Side-chain changes in a minibinder designed against a Sporolactobacillus amidotransferase

The target is an amidotransferase from Sporolactobacillus, possibly a single domain of it, with the sequence MHVHYFQHVSFEQPGSIVEWCQARGHLLTGTQFYKNELHSPDFDTIDLLVIMGGPMNIYEEEESPWLNMEKQWIKQAITLKKPILGICLGAQLLADSLGAKVYPGKEKEIGWFPITRTSKYEQPFQYIPKQMNVFHWHGDTFDLPENAVRIASSKACQNQAFIYEKYVIGLQFHLEVGEENIRDIIDHSRNELTQGRYIQAVPDMCGRFGLIQQNKAILFQFMDQWMNSLIIK

The starting minibinder has the sequence MSKRRRRGRRVIIRAERVLAKDDRPLDEVVEELIEEIRRSGIEVKVLEETEEGVTIEVPGRALRRLLKILRKYAAKGLAFHPIIQQ

Predicted structure:
Amino acid sequence: MHVHYFQHVSFEQPGSIVEWCQARGHLLTGTQFYKNELHSPDFDTIDLLVIMGGPMNIYEEEESPWLNMEKQWIKQAITLKKPILGICLGAQLLADSLGAKVYPGKEKEIGWFPITRTSKYEQPFQYIPKQMNVFHWHGDTFDLPENAVRIASSKACQNQAFIYEKYVIGLQFHLEVGEENIRDIIDHSRNELTQGRYIQAVPDMCGRFGLIQQNKAILFQFMDQWMNSLIIK
Amino acid sequence: MSKRRRRGRRVIIRAERVLAKDDRPLDEVVEELIEEIRRSGIEVKVLEETEEGVTIEVPGRALRRLLKILRKYAAKGLAFHPIIQQ
Repeated sequence: MHVHYFQHVSFEQPGSIVEWCQARGHLLTGTQFYKNELHSPDFDTIDLLVIMGGPMNIYEEEESPWLNMEKQWIKQAITLKKPILGICLGAQLLADSLGAKVYPGKEKEIGWFPITRTSKYEQPFQYIPKQMNVFHWHGDTFDLPENAVRIASSKACQNQAFIYEKYVIGLQFHLEVGEENIRDIIDHSRNELTQGRYIQAVPDMCGRFGLIQQNKAILFQFMDQWMNSLIIK
Repeated sequence: MSKRRRRGRRVIIRAERVLAKDDRPLDEVVEELIEEIRRSGIEVKVLEETEEGVTIEVPGRALRRLLKILRKYAAKGLAFHPIIQQ
């Protein structure tokens, strides 16, 4: 396959999606908006679009002028029925492109917290455990888009994941982050580590790096099954 | 888009190793890639070579043929960032 990613900042990289592409022989290309890589992707060649996270607010287009262009490209990909995975900020951009509101959640969620799978019958999601610990770093949330199915929730955030028309998946949490990715996020986002019920201290986050390999294994299985389910159709 | 823009357009591609999962030295992998591009008849100009990878320039019309070649190097831990404006 040809996998293309959108990256908004240097410290929110594709993570284990790179390893997945390497292990499966998928071509990986990317657009790094923060490096002024502002050319339209060739959607004729792209089989999967992956939208990474970032610290910006999706409505702050004056501070991140490329957001308007990115939103137009996301809407184009949706119209072309390209498979799209949005992670964290990427999930919020997908929800917005599908007409849902994005807004500050009641509580920030930062660190390792469980999600609960809320749907049994979406074929790729039956391989995600009913409950699992995943990495979070978000303050904003989104309404469930119209005609989307909620697939995960957490105590802090009802809408942790959704699927729209089989080919658009948004995940508010991270399955892709490795040890170095998490350390980079911490180093660049320390100002967000305030007191909160769902905010872990740095030693607690780093003490749970053993969860990374489990999350990576689930991501690989999920990605393979999702892509296979789209090819059969 | 102008009618002649595609014919004269150059594409800049930054190739880098994003995960060190390949036992082979990066400079060997890069050298093989450049040789394979040249063997395919694609004009390639090396703009920069660093410890992280290589930046090349190719004709825009060769992009689809180039992507087929680049796909062979996905298993060697390379990621590619095309920039289609000069």

All structures and changes in binding described here are computed, not measured.

The first mutant changes the binder's Leu70 to Val, Ala79 to Leu and Ile84 to Phe, and is strongly disfavored by the calculation. Originally, Leu70 in helix 2 and Ala79 in strand 4 only graze the target's Leu27 and Leu28, respectively, while the loop residue Ile84 rests on its His39. The mutant has no reliable placement on the target, so its contacts cannot explain the loss.

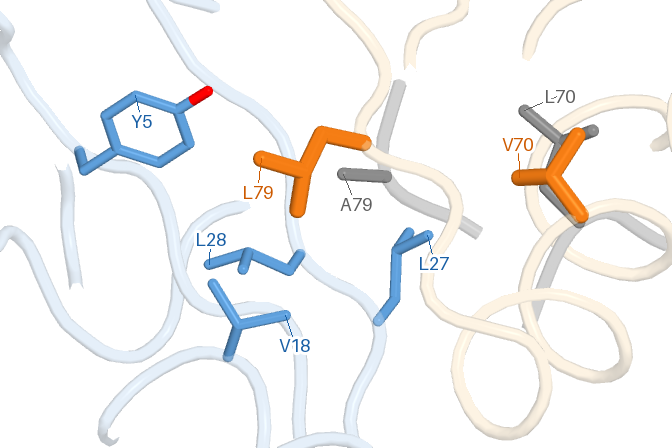
Ala79 to Leu and Leu70 to Val, with old side chains in gray, new ones in orange, and target residues, including Leu27 and Leu28, in blue. In every panel, a dashed line is a polar contact in that particular model; the discussion ignores those that don't recur across predictions.

Mutating Leu70 to Glu and Ala79 to Glu also ranks far worse, with no dependable bound structure. Both mutations put a carboxylate beside a target leucine, which cannot compensate for the water a charge loses on burial. That cost is a plausible contributor, though uncharged replacements have also fared badly.

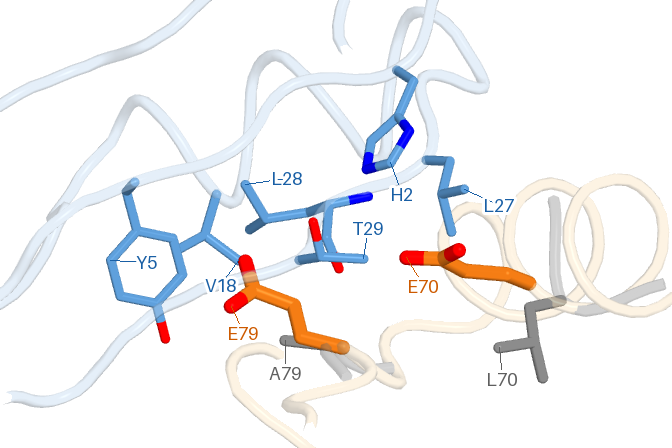
Ala79 to Glu and Leu70 to Glu, overlaid on the earlier design's pose near target Leu27 and Leu28.

The combination of Leu19 to Tyr, Ala74 to Leu and Phe80 to Ile comes out behind in the prediction. In the working design, the binder's loop residue Leu19 lies against the target's Val18 and Glu19, and Ala74 in helix 2 meets its Gly25. Phe80 in strand 4 covers the target's Leu27 while hydrogen bonding, backbone to backbone, with Leu28 and Gly30. The new arrangement is uncertain, but leucine may crowd the close approach at position 74, and isoleucine lacks the ring's broad face.

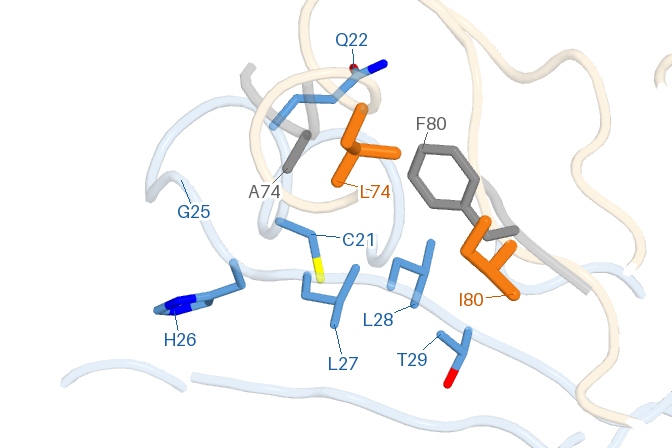
Ala74 to Leu and Phe80 to Ile, with target residues including Gly25, Leu27 and Leu28.

A mutant carrying Leu19 to Ala, Arg71 to Gly and Ala79 to His ranks worse and cannot be docked with confidence. Arg71, in helix 2, normally leans on the target's Leu27. Glycine removes that side chain and tends to destabilize helices, while alanine shortens the reach of position 19, so lost packing is a reasonable suspicion.

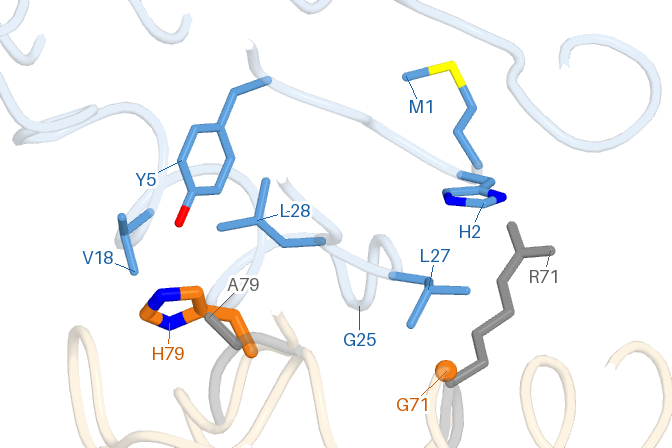
Arg71 to Gly and Ala79 to His, superposed on the earlier pose beside target Gly25, Leu27 and Leu28.

The calculation disfavors Asp22 to Gln, Ala79 to Ser and Ile84 to Tyr together. The binder's Asp22 is a loop residue without lasting target contact, serine adds polarity beside the target's Leu28, and tyrosine replaces an aliphatic contact with its His39. No trustworthy complex emerges to distinguish these effects.

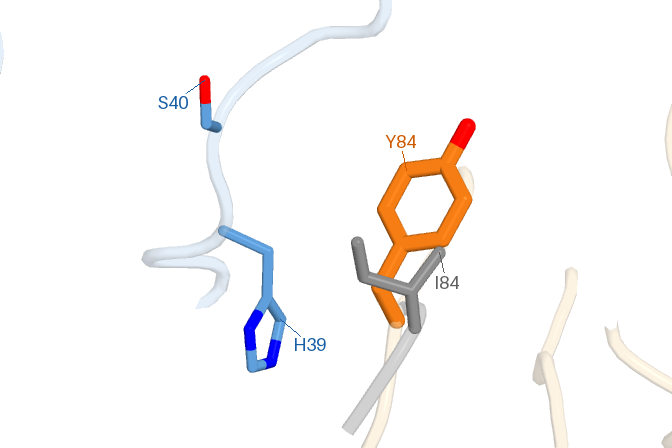
Ile84 to Tyr, placed on the earlier pose next to target His39 and Ser40.

With Arg64 to Leu and Gly77 to Tyr, the design falls far behind in the prediction and its position on the target is unresolved. Arg64, in helix 2, forms salt bridges with the target's Asp42 and Asp44 and touches Thr45. Leucine cannot pair with these acids. Gly77 only brushes the target's Gln22, but its loop may need glycine's flexibility, so either mutation could be responsible.

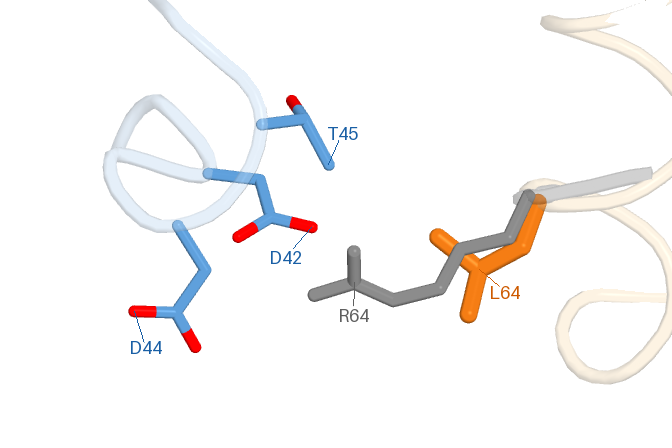
Arg64 to Leu, overlaid on the earlier pose with target Asp42, Asp44 and Thr45.

Changing Leu67 to Asp, Ile83 to Val and Gln85 to Tyr ranks much worse, again without a credible complex. Leu67 in helix 2 sits against the target's Leu27 and Thr45, Ile83 in strand 4 meets its Glu37, and the loop residue Gln85 has no steady partner. Aspartate seems the likeliest liability, since it replaces a hydrophobic contact with a charge, but it is not tested alone.

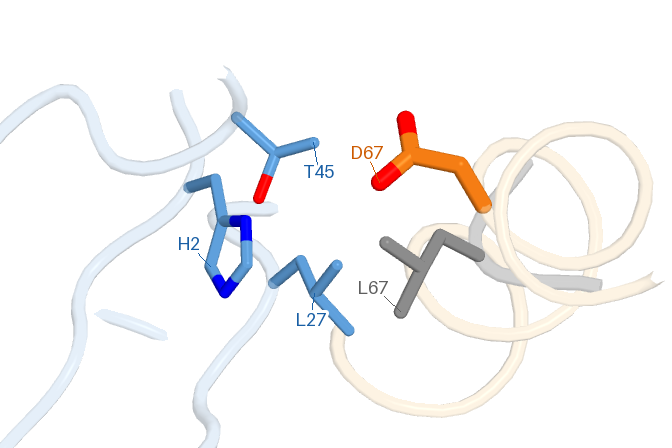
Leu67 to Asp, set on the earlier pose among target His2, Leu27 and Thr45.

The mutant with Leu19 to Asn, Asp22 to Ser and His81 to Lys is heavily disfavored. His81, in strand 4, hydrogen bonds to the target's Tyr5 and lies over Gly30 and Gln32. A flexible, charged lysine may cover this surface poorly, and asparagine makes position 19 polar beside the target's Val18. Both are inferences, as the mutant's binding mode is undetermined.

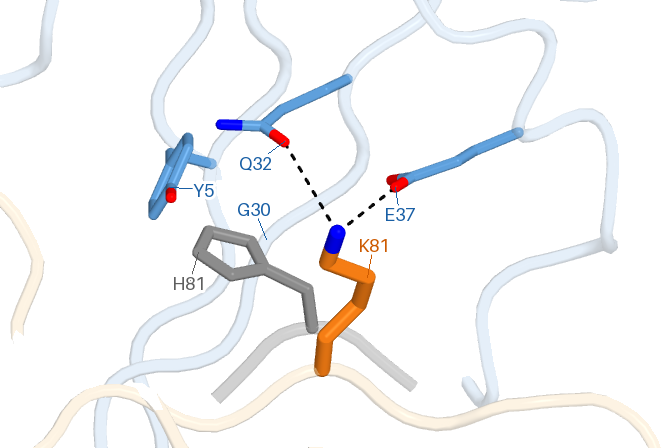
His81 to Lys, with target Tyr5, Gly30, Gln32 and Glu37.

Together, Arg71 to Ala, Ala75 to Ile and Gly77 to Pro come out behind. Ala75 in helix 2 makes a backbone hydrogen bond to the target's Gln22, and a branched side chain here or a rigid proline nearby might disturb it. Alanine at 71 also gives up the long side chain that reaches the target's Leu27. The modelled complex is too uncertain to separate these possibilities.

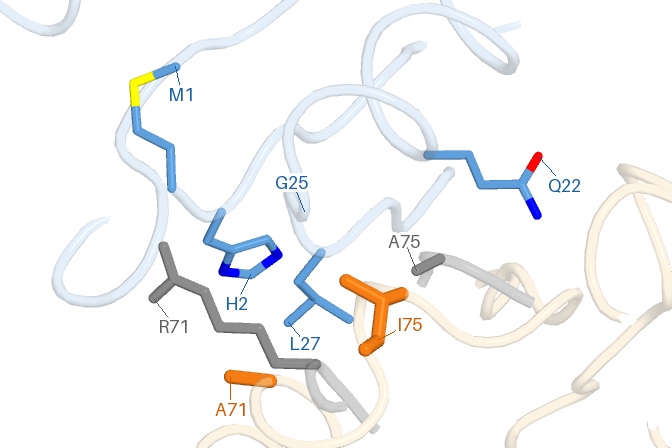
Arg71 to Ala and Ala75 to Ile, near target Gln22, Gly25 and Leu27.

Combining Leu19 to Tyr and Ala74 to Leu with Phe80 to Val ranks worse, with no convincing placement. Valine, like isoleucine, suits a strand but offers the target's Leu27 less surface than a ring. Because both mutants share the other two mutations, they do not establish that position 80 causes the loss.

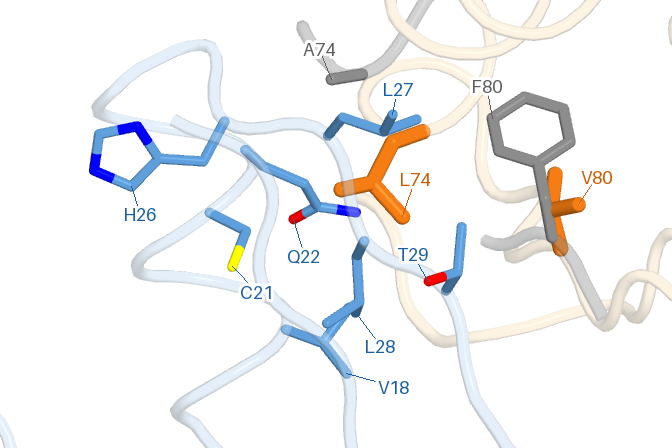
Ala74 to Leu and Phe80 to Val, with target residues including His26, Leu27 and Thr29.

The set Ala15 to Ile, Arg71 to Lys and Ala74 to Ser is favored by the calculation and becomes the working design. Lys71 keeps arginine's contact with the target's Leu27 and adds His26. Ser74 shifts from the target's Gly25 to Leu27 and hydrogen bonds to the backbone of Leu28, suggesting that a small hydroxyl suits this close approach. The binder's His81 also gains a hydrogen bond to the target's Gly30 backbone and contact with Glu37. Position 15, in strand 1, has no steady target contact before or after, and the credit cannot be divided among the mutations.

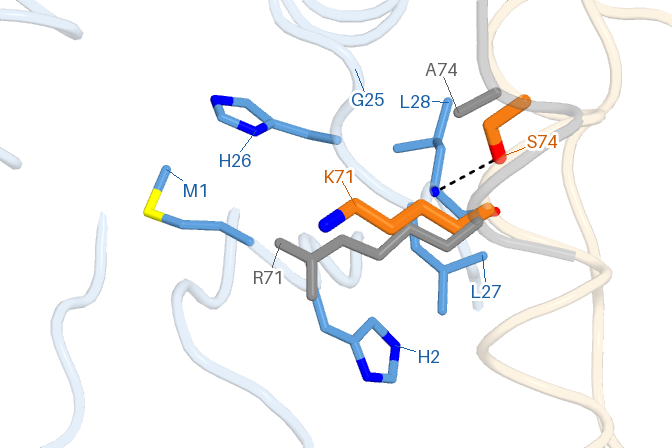
Arg71 to Lys and Ala74 to Ser, with target Gly25, His26, Leu27 and Leu28.

On this background, Val18 to Leu, Phe80 to Tyr and His81 to Phe come out ahead and are carried forward. The binder's loop residue 18 still meets the target's Val18, and Tyr80 preserves both the Leu27 contact and the strand pairing. Phe81 remains over the target's Tyr5, Gly30 and Gln32, although it loses histidine's hydrogen bonds and the Glu37 contact. Ring packing may therefore matter more here than polar bonding. Meanwhile, Ser74 trades its contacts with the target's Leu27 and Leu28 for packing against Gly25 and a hydrogen bond to the His26 backbone.

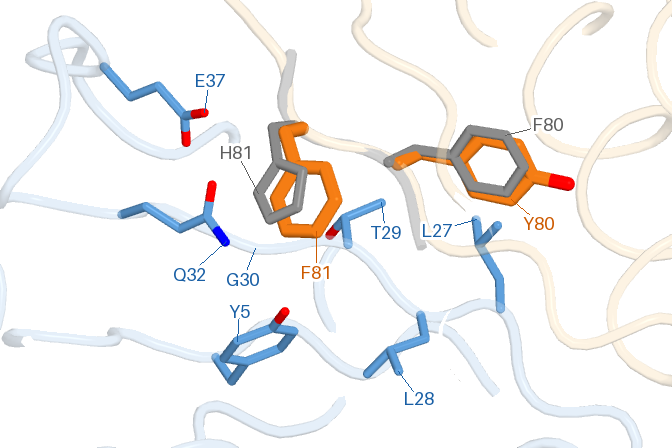
His81 to Phe and Phe80 to Tyr, with target residues including Tyr5, Leu27, Gly30 and Gln32.

Adding Ala75 to Lys and Ile84 to Leu ranks better, and both mutations join the working design. Lys75 retains the backbone hydrogen bond to the target's Gln22 and now also lies against Gly25, whereas Leu84 only skims His39. Elsewhere, Ser74 gains a hydrogen bond to the target's Leu27 backbone, and Arg64 recovers its Asp42 salt bridge and Thr45 contact. The gain may reflect better seating of helix 2, though neither mutation is isolated.

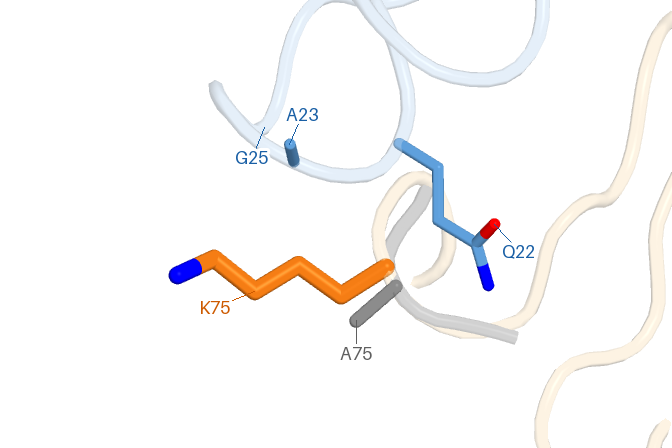
Ala75 to Lys, beside target Gln22, Ala23 and Gly25.

Mutating Ser2 to Ala and Arg6 to Trp leaves the ranking essentially unchanged, and neither is kept. Both positions lie in the binder's N-terminal loop and previously had no persistent target contact. Trp6 now reaches the target's His39, but this added contact brings no evident advantage to the pair.

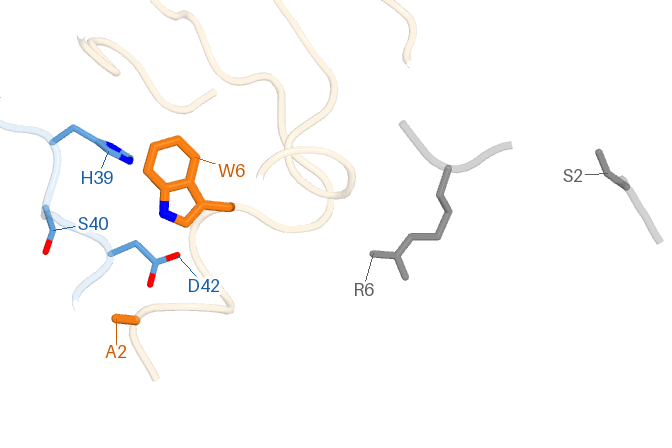
Arg6 to Trp and Ser2 to Ala, with the old binder overlaid on the new pose near target His39, Ser40 and Asp42.

The pair Glu36 to Asp and Ile83 to Arg comes out about level in the prediction, so the working design stands. Position 36, in helix 1, makes no steady target contact in either form. Arg83 keeps isoleucine's packing against the target's Glu37 and adds a salt bridge to it, but approaches the like-charged Lys35. At the same time, the binder's Arg14 in strand 1 loses its own Glu37 bridge, its Gln32 hydrogen bond and its proximity to Lys35. One arginine appears simply to take over from the other.

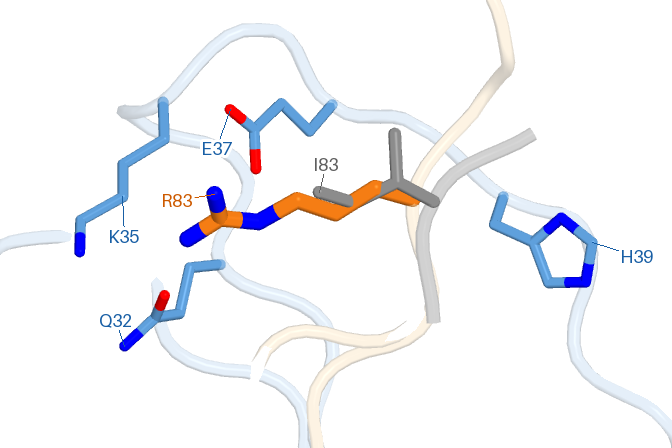
Ile83 to Arg, with target Gln32, Lys35, Glu37 and His39.

A mutant with Lys71 to Thr, Leu78 to Met and Ala79 to Arg is strongly disfavored and yields no reliable complex. In the working design, Lys71 spans the target's Met1 and Leu27 and hydrogen bonds to the Gly25 backbone, a reach that threonine probably cannot match. In strand 4, Leu78 grazes the target's Leu28 and Ala79 sits against it, where a bulky, charged arginine may fit poorly.

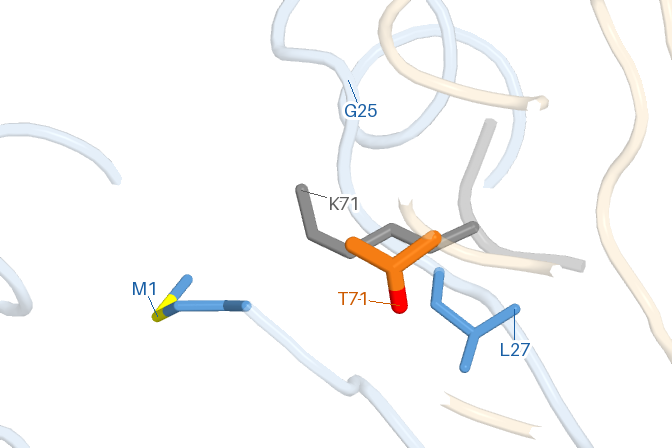
Lys71 to Thr, with target Met1, Gly25 and Leu27.

Introducing Leu70 to Asp and Leu78 to Tyr ranks far worse, with the bound arrangement again uncertain. These leucines make only glancing contact with the target's Leu27 and Leu28, respectively, so the interface explains little. They may instead help pack helix 2 against strand 4, which would fit the large loss in every mutant that alters either one.

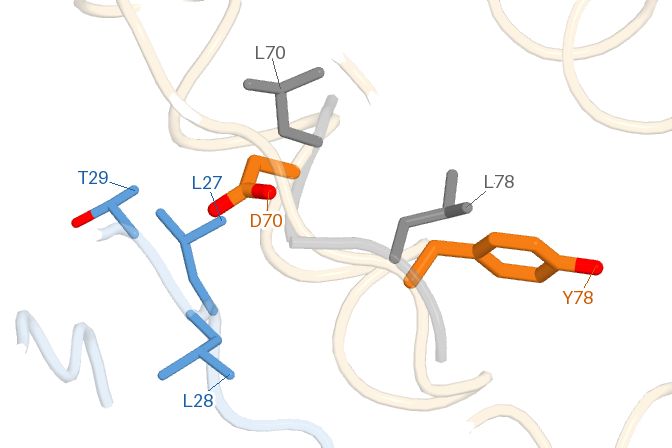
Leu70 to Asp and Leu78 to Tyr, superposed on the earlier pose with target Leu27, Leu28 and Thr29.

The best design overall combines Ala15 to Ile, Val18 to Leu, Arg71 to Lys, Ala74 to Ser, Ala75 to Lys, Phe80 to Tyr, His81 to Phe and Ile84 to Leu. It ranks far better than the starting design and has a confidently predicted interface.

Its sequence is MSKRRRRGRRVIIRIERLLAKDDRPLDEVVEELIEEIRRSGIEVKVLEETEEGVTIEVPGRALRRLLKILKKYSKKGLAYFPILQQ

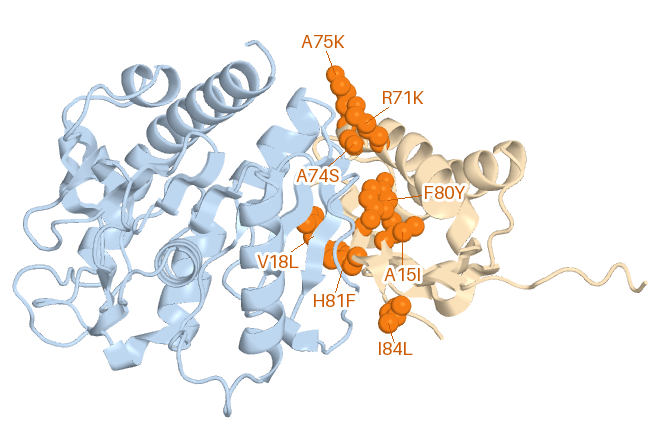
The whole final complex, with the target in pale blue, the binder in pale orange, and side chains that differ from the start as orange spheres.

For this target, the predictions favor a binder whose strand 4 pairs with the backbone of Leu28 and Gly30. That strand does best with aromatic rings at binder positions 80 and 81, the first over the target's Leu27 and Thr29, the second over Tyr5, Gly30 and Gln32. Along helix 2, the favored pattern is a hydrophobic Leu67 against the target's Leu27 and Thr45, long lysines at 71 and 75, and a small Ser74 that hydrogen bonds to the backbone of His26 and Leu27. The binder's Arg64 complements the target's Asp42 and Asp44, and its Arg14 pairs with Glu37, where an arginine at 83 seems to add nothing. Leucines at binder positions 18 and 19 cover the target helix at Val18, Glu19 and Gln22.

The predictions argue against acidic residues at binder positions 67, 70 and 79, short side chains at 71, leucine at 74 and lysine at 81. They also favor leaving Leu19, Arg64, Leu70, Gly77, Leu78 and Ala79 in place, since every mutant that replaces one ranks worse. Because the mutations are always made in groups, these preferences remain inferences about the individual positions.